The target is a Roadblock/LAMTOR2 domain-containing protein from Gammaproteobacteria.

Target sequence: MSNSIIAEIRSDIIKEEPCELICLHNGLIIALSASALGCYRDQASLRDPLGNGLLSFCALESEHRIRFQGGRCITTFSGGYVGLTDGKALLISPFKARLYPNNQDGLRGLNCLGELDLPEIDVL

Starting minibinder sequence: SLEELKEIAEIVKKIIEEDPFFALLLAEVLAIENGFPLSEIVEEIKKISDSEKAKEFVELAQKLINQ

Every structure and every effect on binding described here is predicted by computation rather than measured.

## Step 1: Position 32

The binder's I32, in helix 2, rests against target I74. Does I to K at position 32 weaken or strengthen binding relative to the parent, the best design so far?

Result: It weakens predicted binding, and the starting design remains the parent. No reliable pose emerges; a charged side chain may be a poor partner for the nonpolar I74.

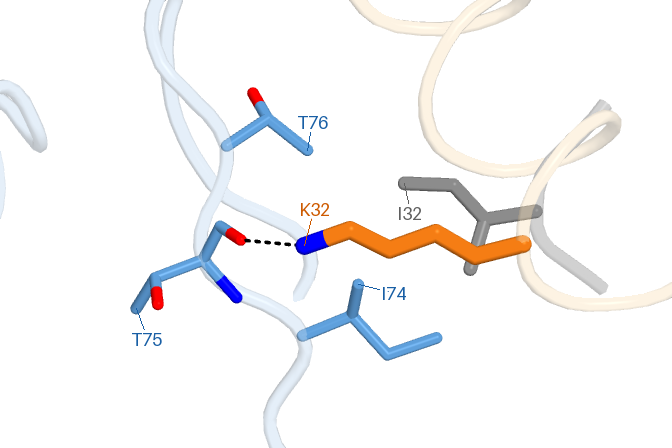
I to K at position 32, with the old side chain gray, the new one orange, and target I74, T75 and T76 blue. These views use one predicted model apiece and draw its polar contacts as dashes; the text goes by what most predictions agree on, which may be fewer bonds.

## Step 2: Position 28

In helix 2, binder E28 hydrogen-bonds to target T76 and S78 and to the backbone of F77 and S78. What would you predict for target engagement after E to R at position 28?

Result: Probably weaker engagement, with the binder's placement uncertain. Arginine donates hydrogen bonds where glutamate accepts them, which likely mismatches this target loop.

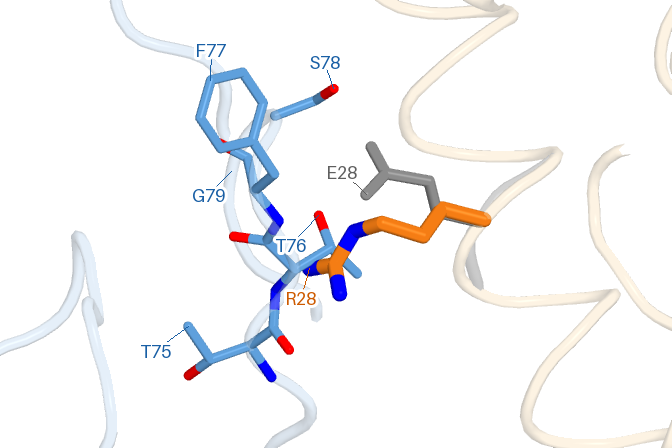
E to R at position 28, overlaid on the parent's pose beside target T76, F77 and S78.

## Step 3: Positions 28 and 34

Binder E28 holds that loop, while N34, in the same helix, hydrogen-bonds to target R108. Do you think E to I at position 28 with N to D at position 34 leaves the target bound more firmly?

Result: No, less firmly in the prediction, and without a dependable pose. Isoleucine's side chain cannot hydrogen-bond, though either substitution could be responsible.

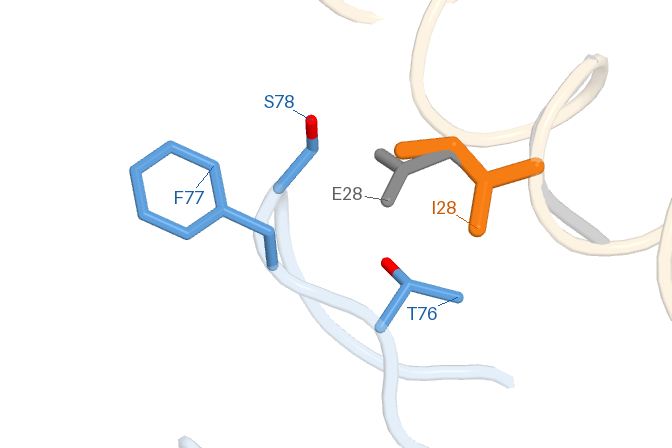
E to I at position 28, superimposed on the parent's pose near target T76, F77 and S78.

## Step 4: Positions 28 and 32

Binder E28 bonds to the target loop, and I32 touches target I74. Does E to R at position 28 with I to K at position 32 leave binding intact?

Result: No, it impairs predicted binding. The new contacts are unresolved, but each substitution is unfavourable alone, and neither appears to rescue the other.

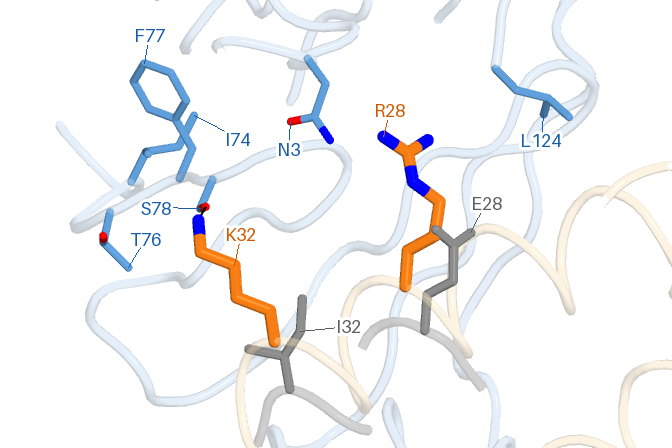
E to R at position 28 and I to K at position 32, with target I74, T76, F77 and S78.

## Step 5: Positions 22 and 25

From binder helix 2, F22 lies on target strand residues L91, S93, K96 and R98, and L25 meets target T76, S78, G79 and L91. How do F to D at position 22 and L to Y at position 25 together affect the thermodynamic favourability of binding?

Result: It is predicted to go down, with no convincing pose. Burying aspartate or accommodating the larger tyrosine could each be costly.

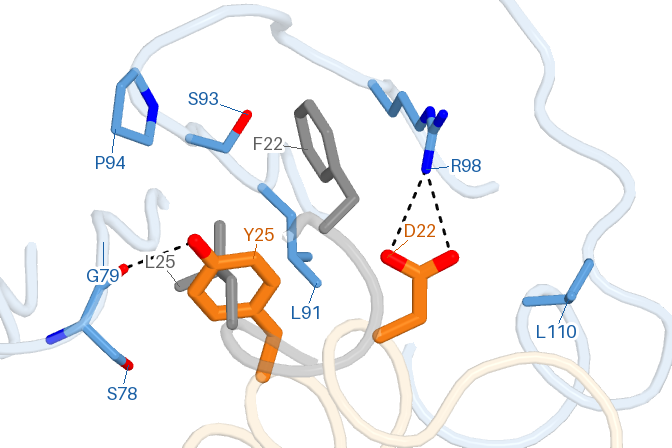
F to D at position 22 and L to Y at position 25, with target S78, L91, S93 and R98.

## Step 6: Position 21

Binder F21, in helix 2, leans on target S78, S93 and P94. What's the verdict on F to D at position 21?

Result: Neutral. Predicted binding is about the same, and the parent stays. D21 finds no lasting partner on the target, suggesting that the ring's contacts add little.

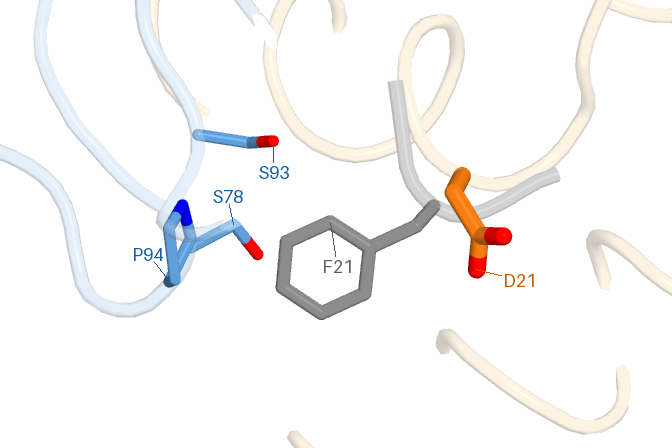
F to D at position 21, with target S78, S93 and P94.

## Step 7: Position 64

Over in helix 4, binder L64 touches target F77. Does L to A at position 64 weaken or strengthen binding?

Result: It strengthens predicted binding, and this variant becomes the parent. A64 still touches F77, and binder E28 now packs against that residue too. The smaller side chain may give the target loop room to settle.

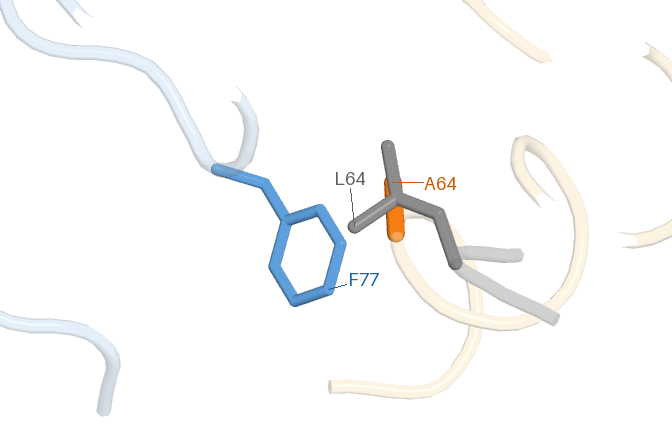
L to A at position 64, beside target F77.

## Step 8: Position 28

Binder E28 now lies against target T76 and F77 while keeping its hydrogen bonds. What consequence do you expect from E to D at position 28?

Result: Probably much weaker engagement. No trustworthy pose is found. Aspartate keeps the charge but is one carbon shorter, so reach appears to matter.

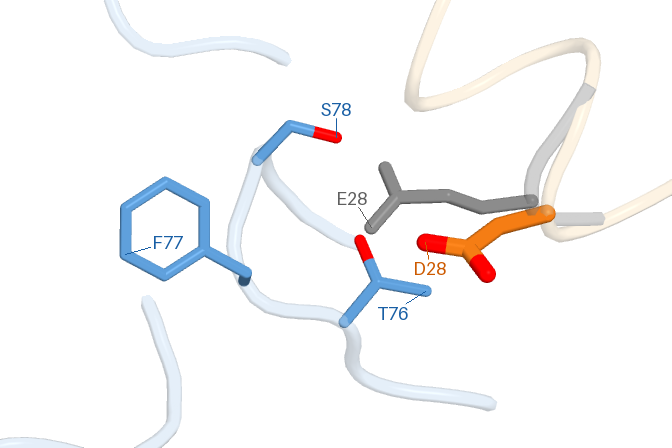
E to D at position 28, with target T76, F77 and S78.

## Step 9: Position 28

Consider the same bonds between binder E28 and the target loop. Would you expect E to N at position 28 to hold the target more firmly than the parent does?

Result: No, far less firmly, as modelled, and the pose is unsettled. Asparagine can hydrogen-bond, but it is short and neutral; polarity alone seems insufficient.

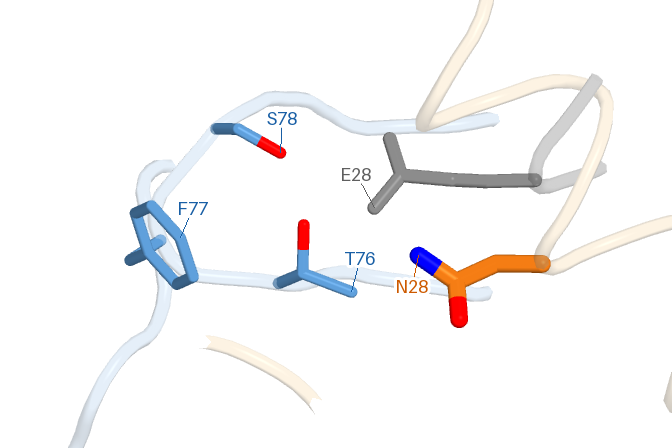
E to N at position 28, with target T76, F77 and S78.

## Step 10: Position 32

Return to binder I32 and its contact with target I74. Does I to M at position 32 leave binding intact?

Result: Yes, predicted binding is essentially untouched, and the parent is retained. M32 still meets I74, and binder E33 gains a hydrogen bond to target Y81. Set beside lysine, methionine suggests that nonpolar character matters more here than exact shape.

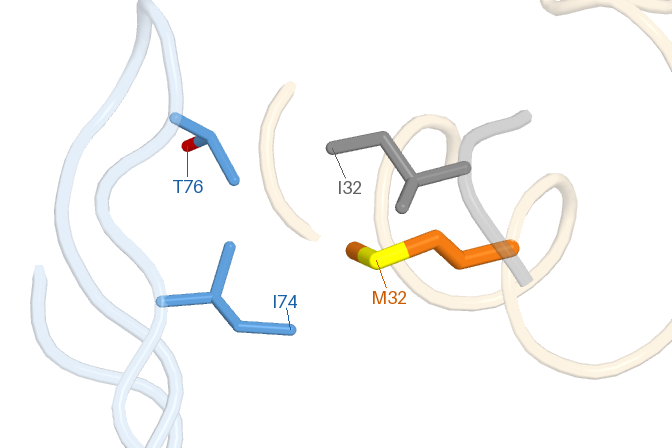
I to M at position 32, with target I74 and T76.

## Step 11: Position 63

Binder K63, in helix 4, only grazes target F77. How is the favourability of binding affected by K to T at position 63?

Result: It is about the same in the prediction, so K63 stays. T63 sits against F77, but the added contact apparently contributes little.

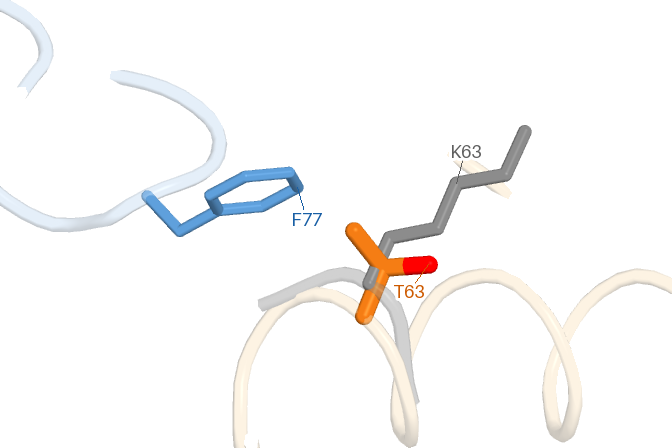
K to T at position 63, beside target F77.

## Step 12: Positions 7 and 22

Binder E7, in helix 1, forms a salt bridge with target R108, while F22 covers target L91, S93, K96, R98 and Y100. What's the verdict on E to H at position 7 with F to A at position 22?

Result: Unfavourable, with weaker predicted binding and no clear pose. Losing the negative charge, the broad ring or both could explain it.

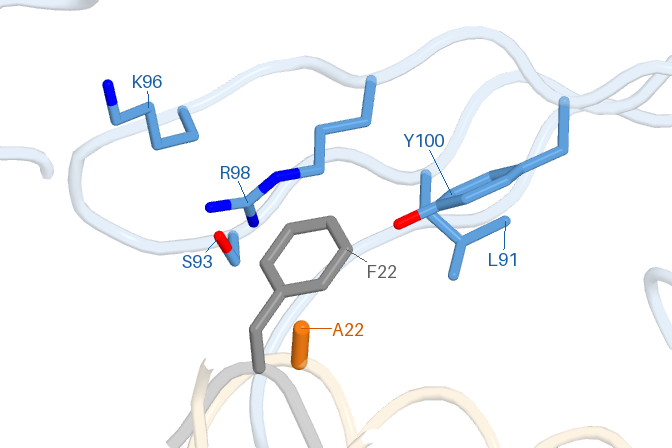
F to A at position 22, with target L91, S93, K96, R98 and Y100.

## Step 13: Position 28

Binder E28 accepts hydrogen bonds from the target backbone at F77 and S78. Does E to F at position 28 weaken or strengthen binding?

Result: It greatly weakens predicted binding, and the binder cannot be placed reliably. Even with target F77 nearby, an aromatic ring seems unable to compensate for glutamate's hydrogen bonds.

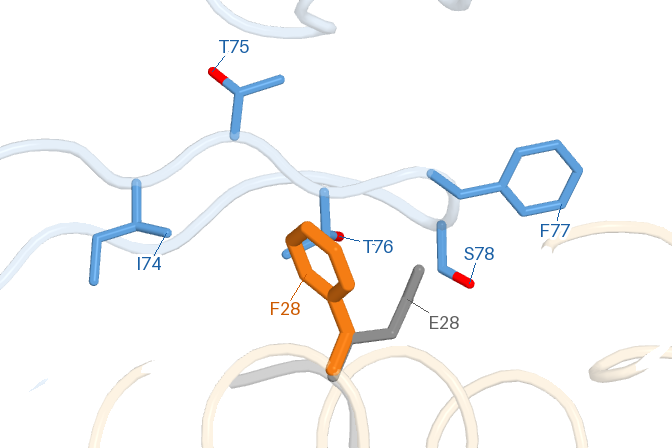
E to F at position 28, overlaid on the parent's pose near target T76, F77 and S78.

## Step 14: Positions 22 and 26

Binder F22 covers the target strands around L91 and R98, and L26, a turn along, touches target L107. What do you predict for F to Y at position 22 with L to K at position 26?

Result: Probably far weaker engagement, with no credible pose. A charge beside L107 or a buried hydroxyl might be responsible; this step cannot separate them.

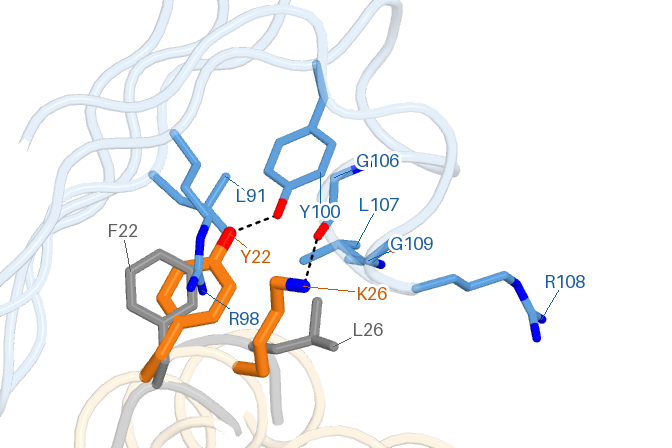
F to Y at position 22 and L to K at position 26, with target L91, R98, Y100 and L107.

## Step 15: Position 15

In helix 1, binder I15 contacts target L110. In your view, does I to E at position 15 leave the target bound more firmly?

Result: Yes, more firmly by prediction, and this becomes the parent. E15 forms a salt bridge with target R98, the likely source of the gain. Elsewhere, binder L24 picks up target F77, and binder I11 loses target L110.

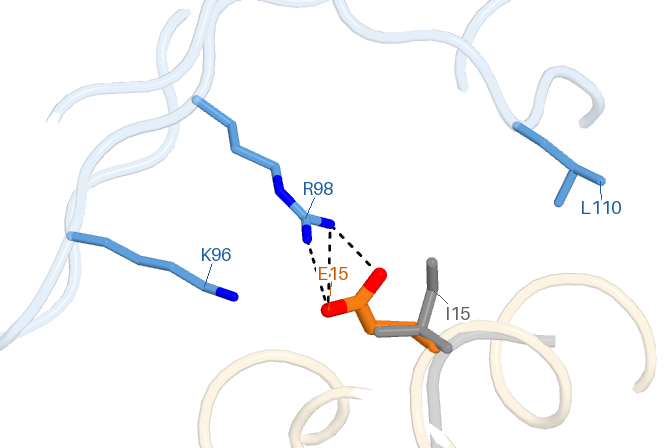
I to E at position 15, with target K96, R98 and L110.

## Step 16: Position 11

Binder I11, also in helix 1, lies against target R108. Does I to W at position 11 leave binding intact?

Result: Yes, computed binding is essentially unchanged, and I11 stays. W11 meets the same arginine, so its extra bulk seems tolerated without finding a new partner.

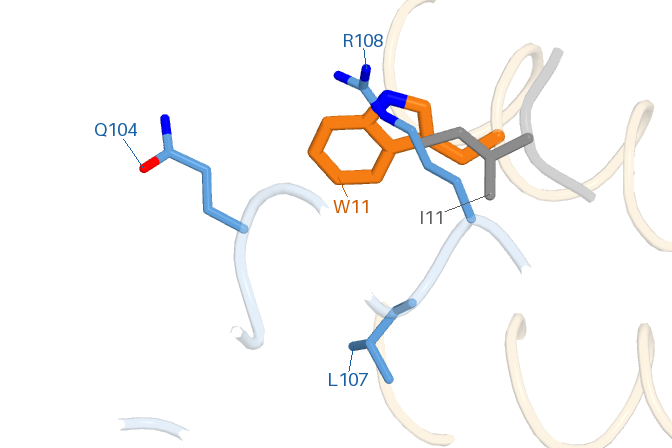
I to W at position 11, with target Q104, L107 and R108.

## Step 17: Positions 7 and 28

Binder E7 pairs with target R108, and E28 bonds to the target loop. How does the favourability of binding respond to E to L at position 7 with E to I at position 28?

Result: It falls sharply in the prediction, leaving the pose in doubt. That fits the other replacements of E28, although losing the E7 salt bridge may contribute.

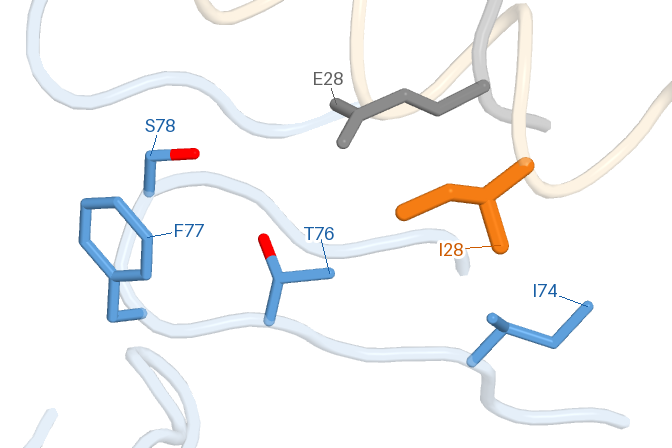
E to I at position 28, with target I74, T76, F77 and S78.

## Step 18: Positions 15 and 33

Binder E15 forms a salt bridge with target R98, as E33 in helix 2 does with target R72. What's the verdict on E to F at position 15 with E to Y at position 33?

Result: Unfavourable, with much weaker predicted binding. F15 meets target Y100 and L110, and Y33 meets target R72 and I74. Binder L25 gains target T76, but binder D19, L24 and L30 lose packing against target K96, F77 and L107, respectively. The new packing apparently cannot repay these losses and the missing salt bridges.

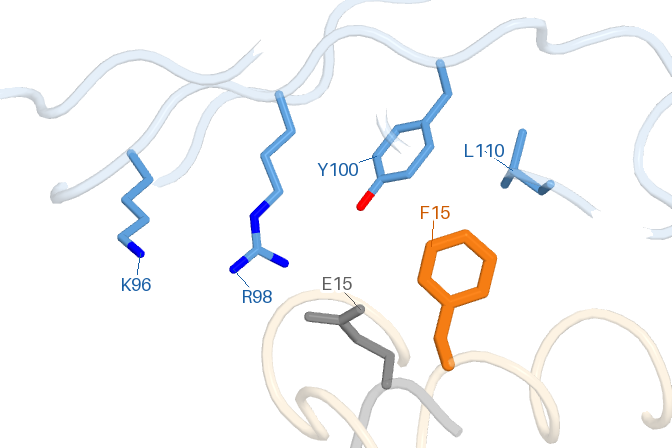
E to F at position 15, with target K96, R98, Y100 and L110.

## Step 19: Positions 21 and 25

Binder F21 touches target S78, S93 and P94, while L25 now meets target S78, G79, L91, I92 and S93. Does F to L at position 21 with L to T at position 25 weaken or strengthen binding?

Result: It strengthens predicted binding, and both substitutions are kept. L21 rests on target P94 and F95. T25 hydrogen-bonds to target S78 through side chain and backbone, while still touching G79, L91 and S93. Binder L26 gains target L91, and binder L24 loses target F77. A small polar residue may suit the loop's edge, but neither substitution is tested alone.

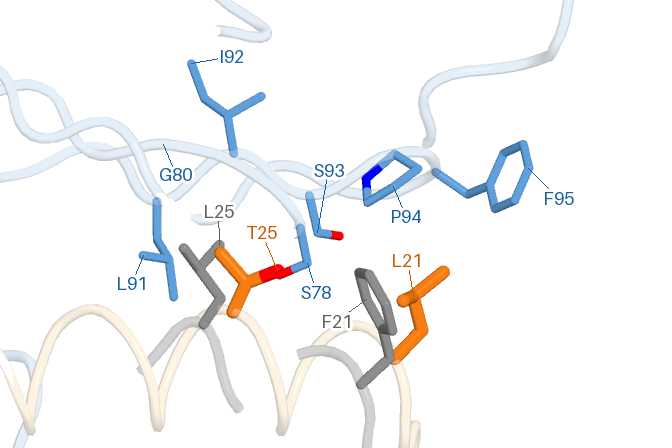
F to L at position 21 and L to T at position 25, with target S78, L91, S93, P94 and F95.

## What the predictions favour

The best design is the variant from step 19, predicted to bind far better than the start, with a confidently modelled interface. It carries I to E at position 15, F to L at position 21, L to T at position 25 and L to A at position 64.

Final sequence: SLEELKEIAEIVKKEIEEDPLFALTLAEVLAIENGFPLSEIVEEIKKISDSEKAKEFVELAQKAINQ

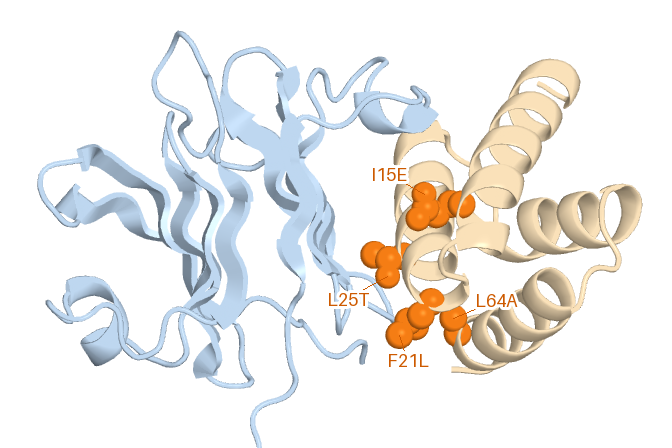
The final complex, with the target pale blue, the binder pale orange and side chains that differ from the start as orange spheres.

Most clearly, the predictions favour glutamate at binder position 28, with the reach and charge to hydrogen-bond to the target loop from T76 to S78. Around that loop they prefer a small alanine at 64, beside target F77, and the combination of leucine at 21 with threonine at 25.

They also favour keeping nonpolar side chains on the neighbouring surfaces: binder F22 over the strands around target L91, L26 against target L107, and isoleucine or methionine at 32 against target I74. Acidic residues complement the target's basic ones, with binder E7, E15 and D19 facing R108, R98 and K96, respectively. Of these acids, only E15 is tested alone, and the case for F22 and L26 likewise rests on paired substitutions.

Binder positions 11, 21 and 63 tolerate the replacements tried. The predictions argue against replacing E28, even with aspartate, placing lysine against the target's nonpolar residues, or trading the glutamates at 15 and 33 together for aromatic rings.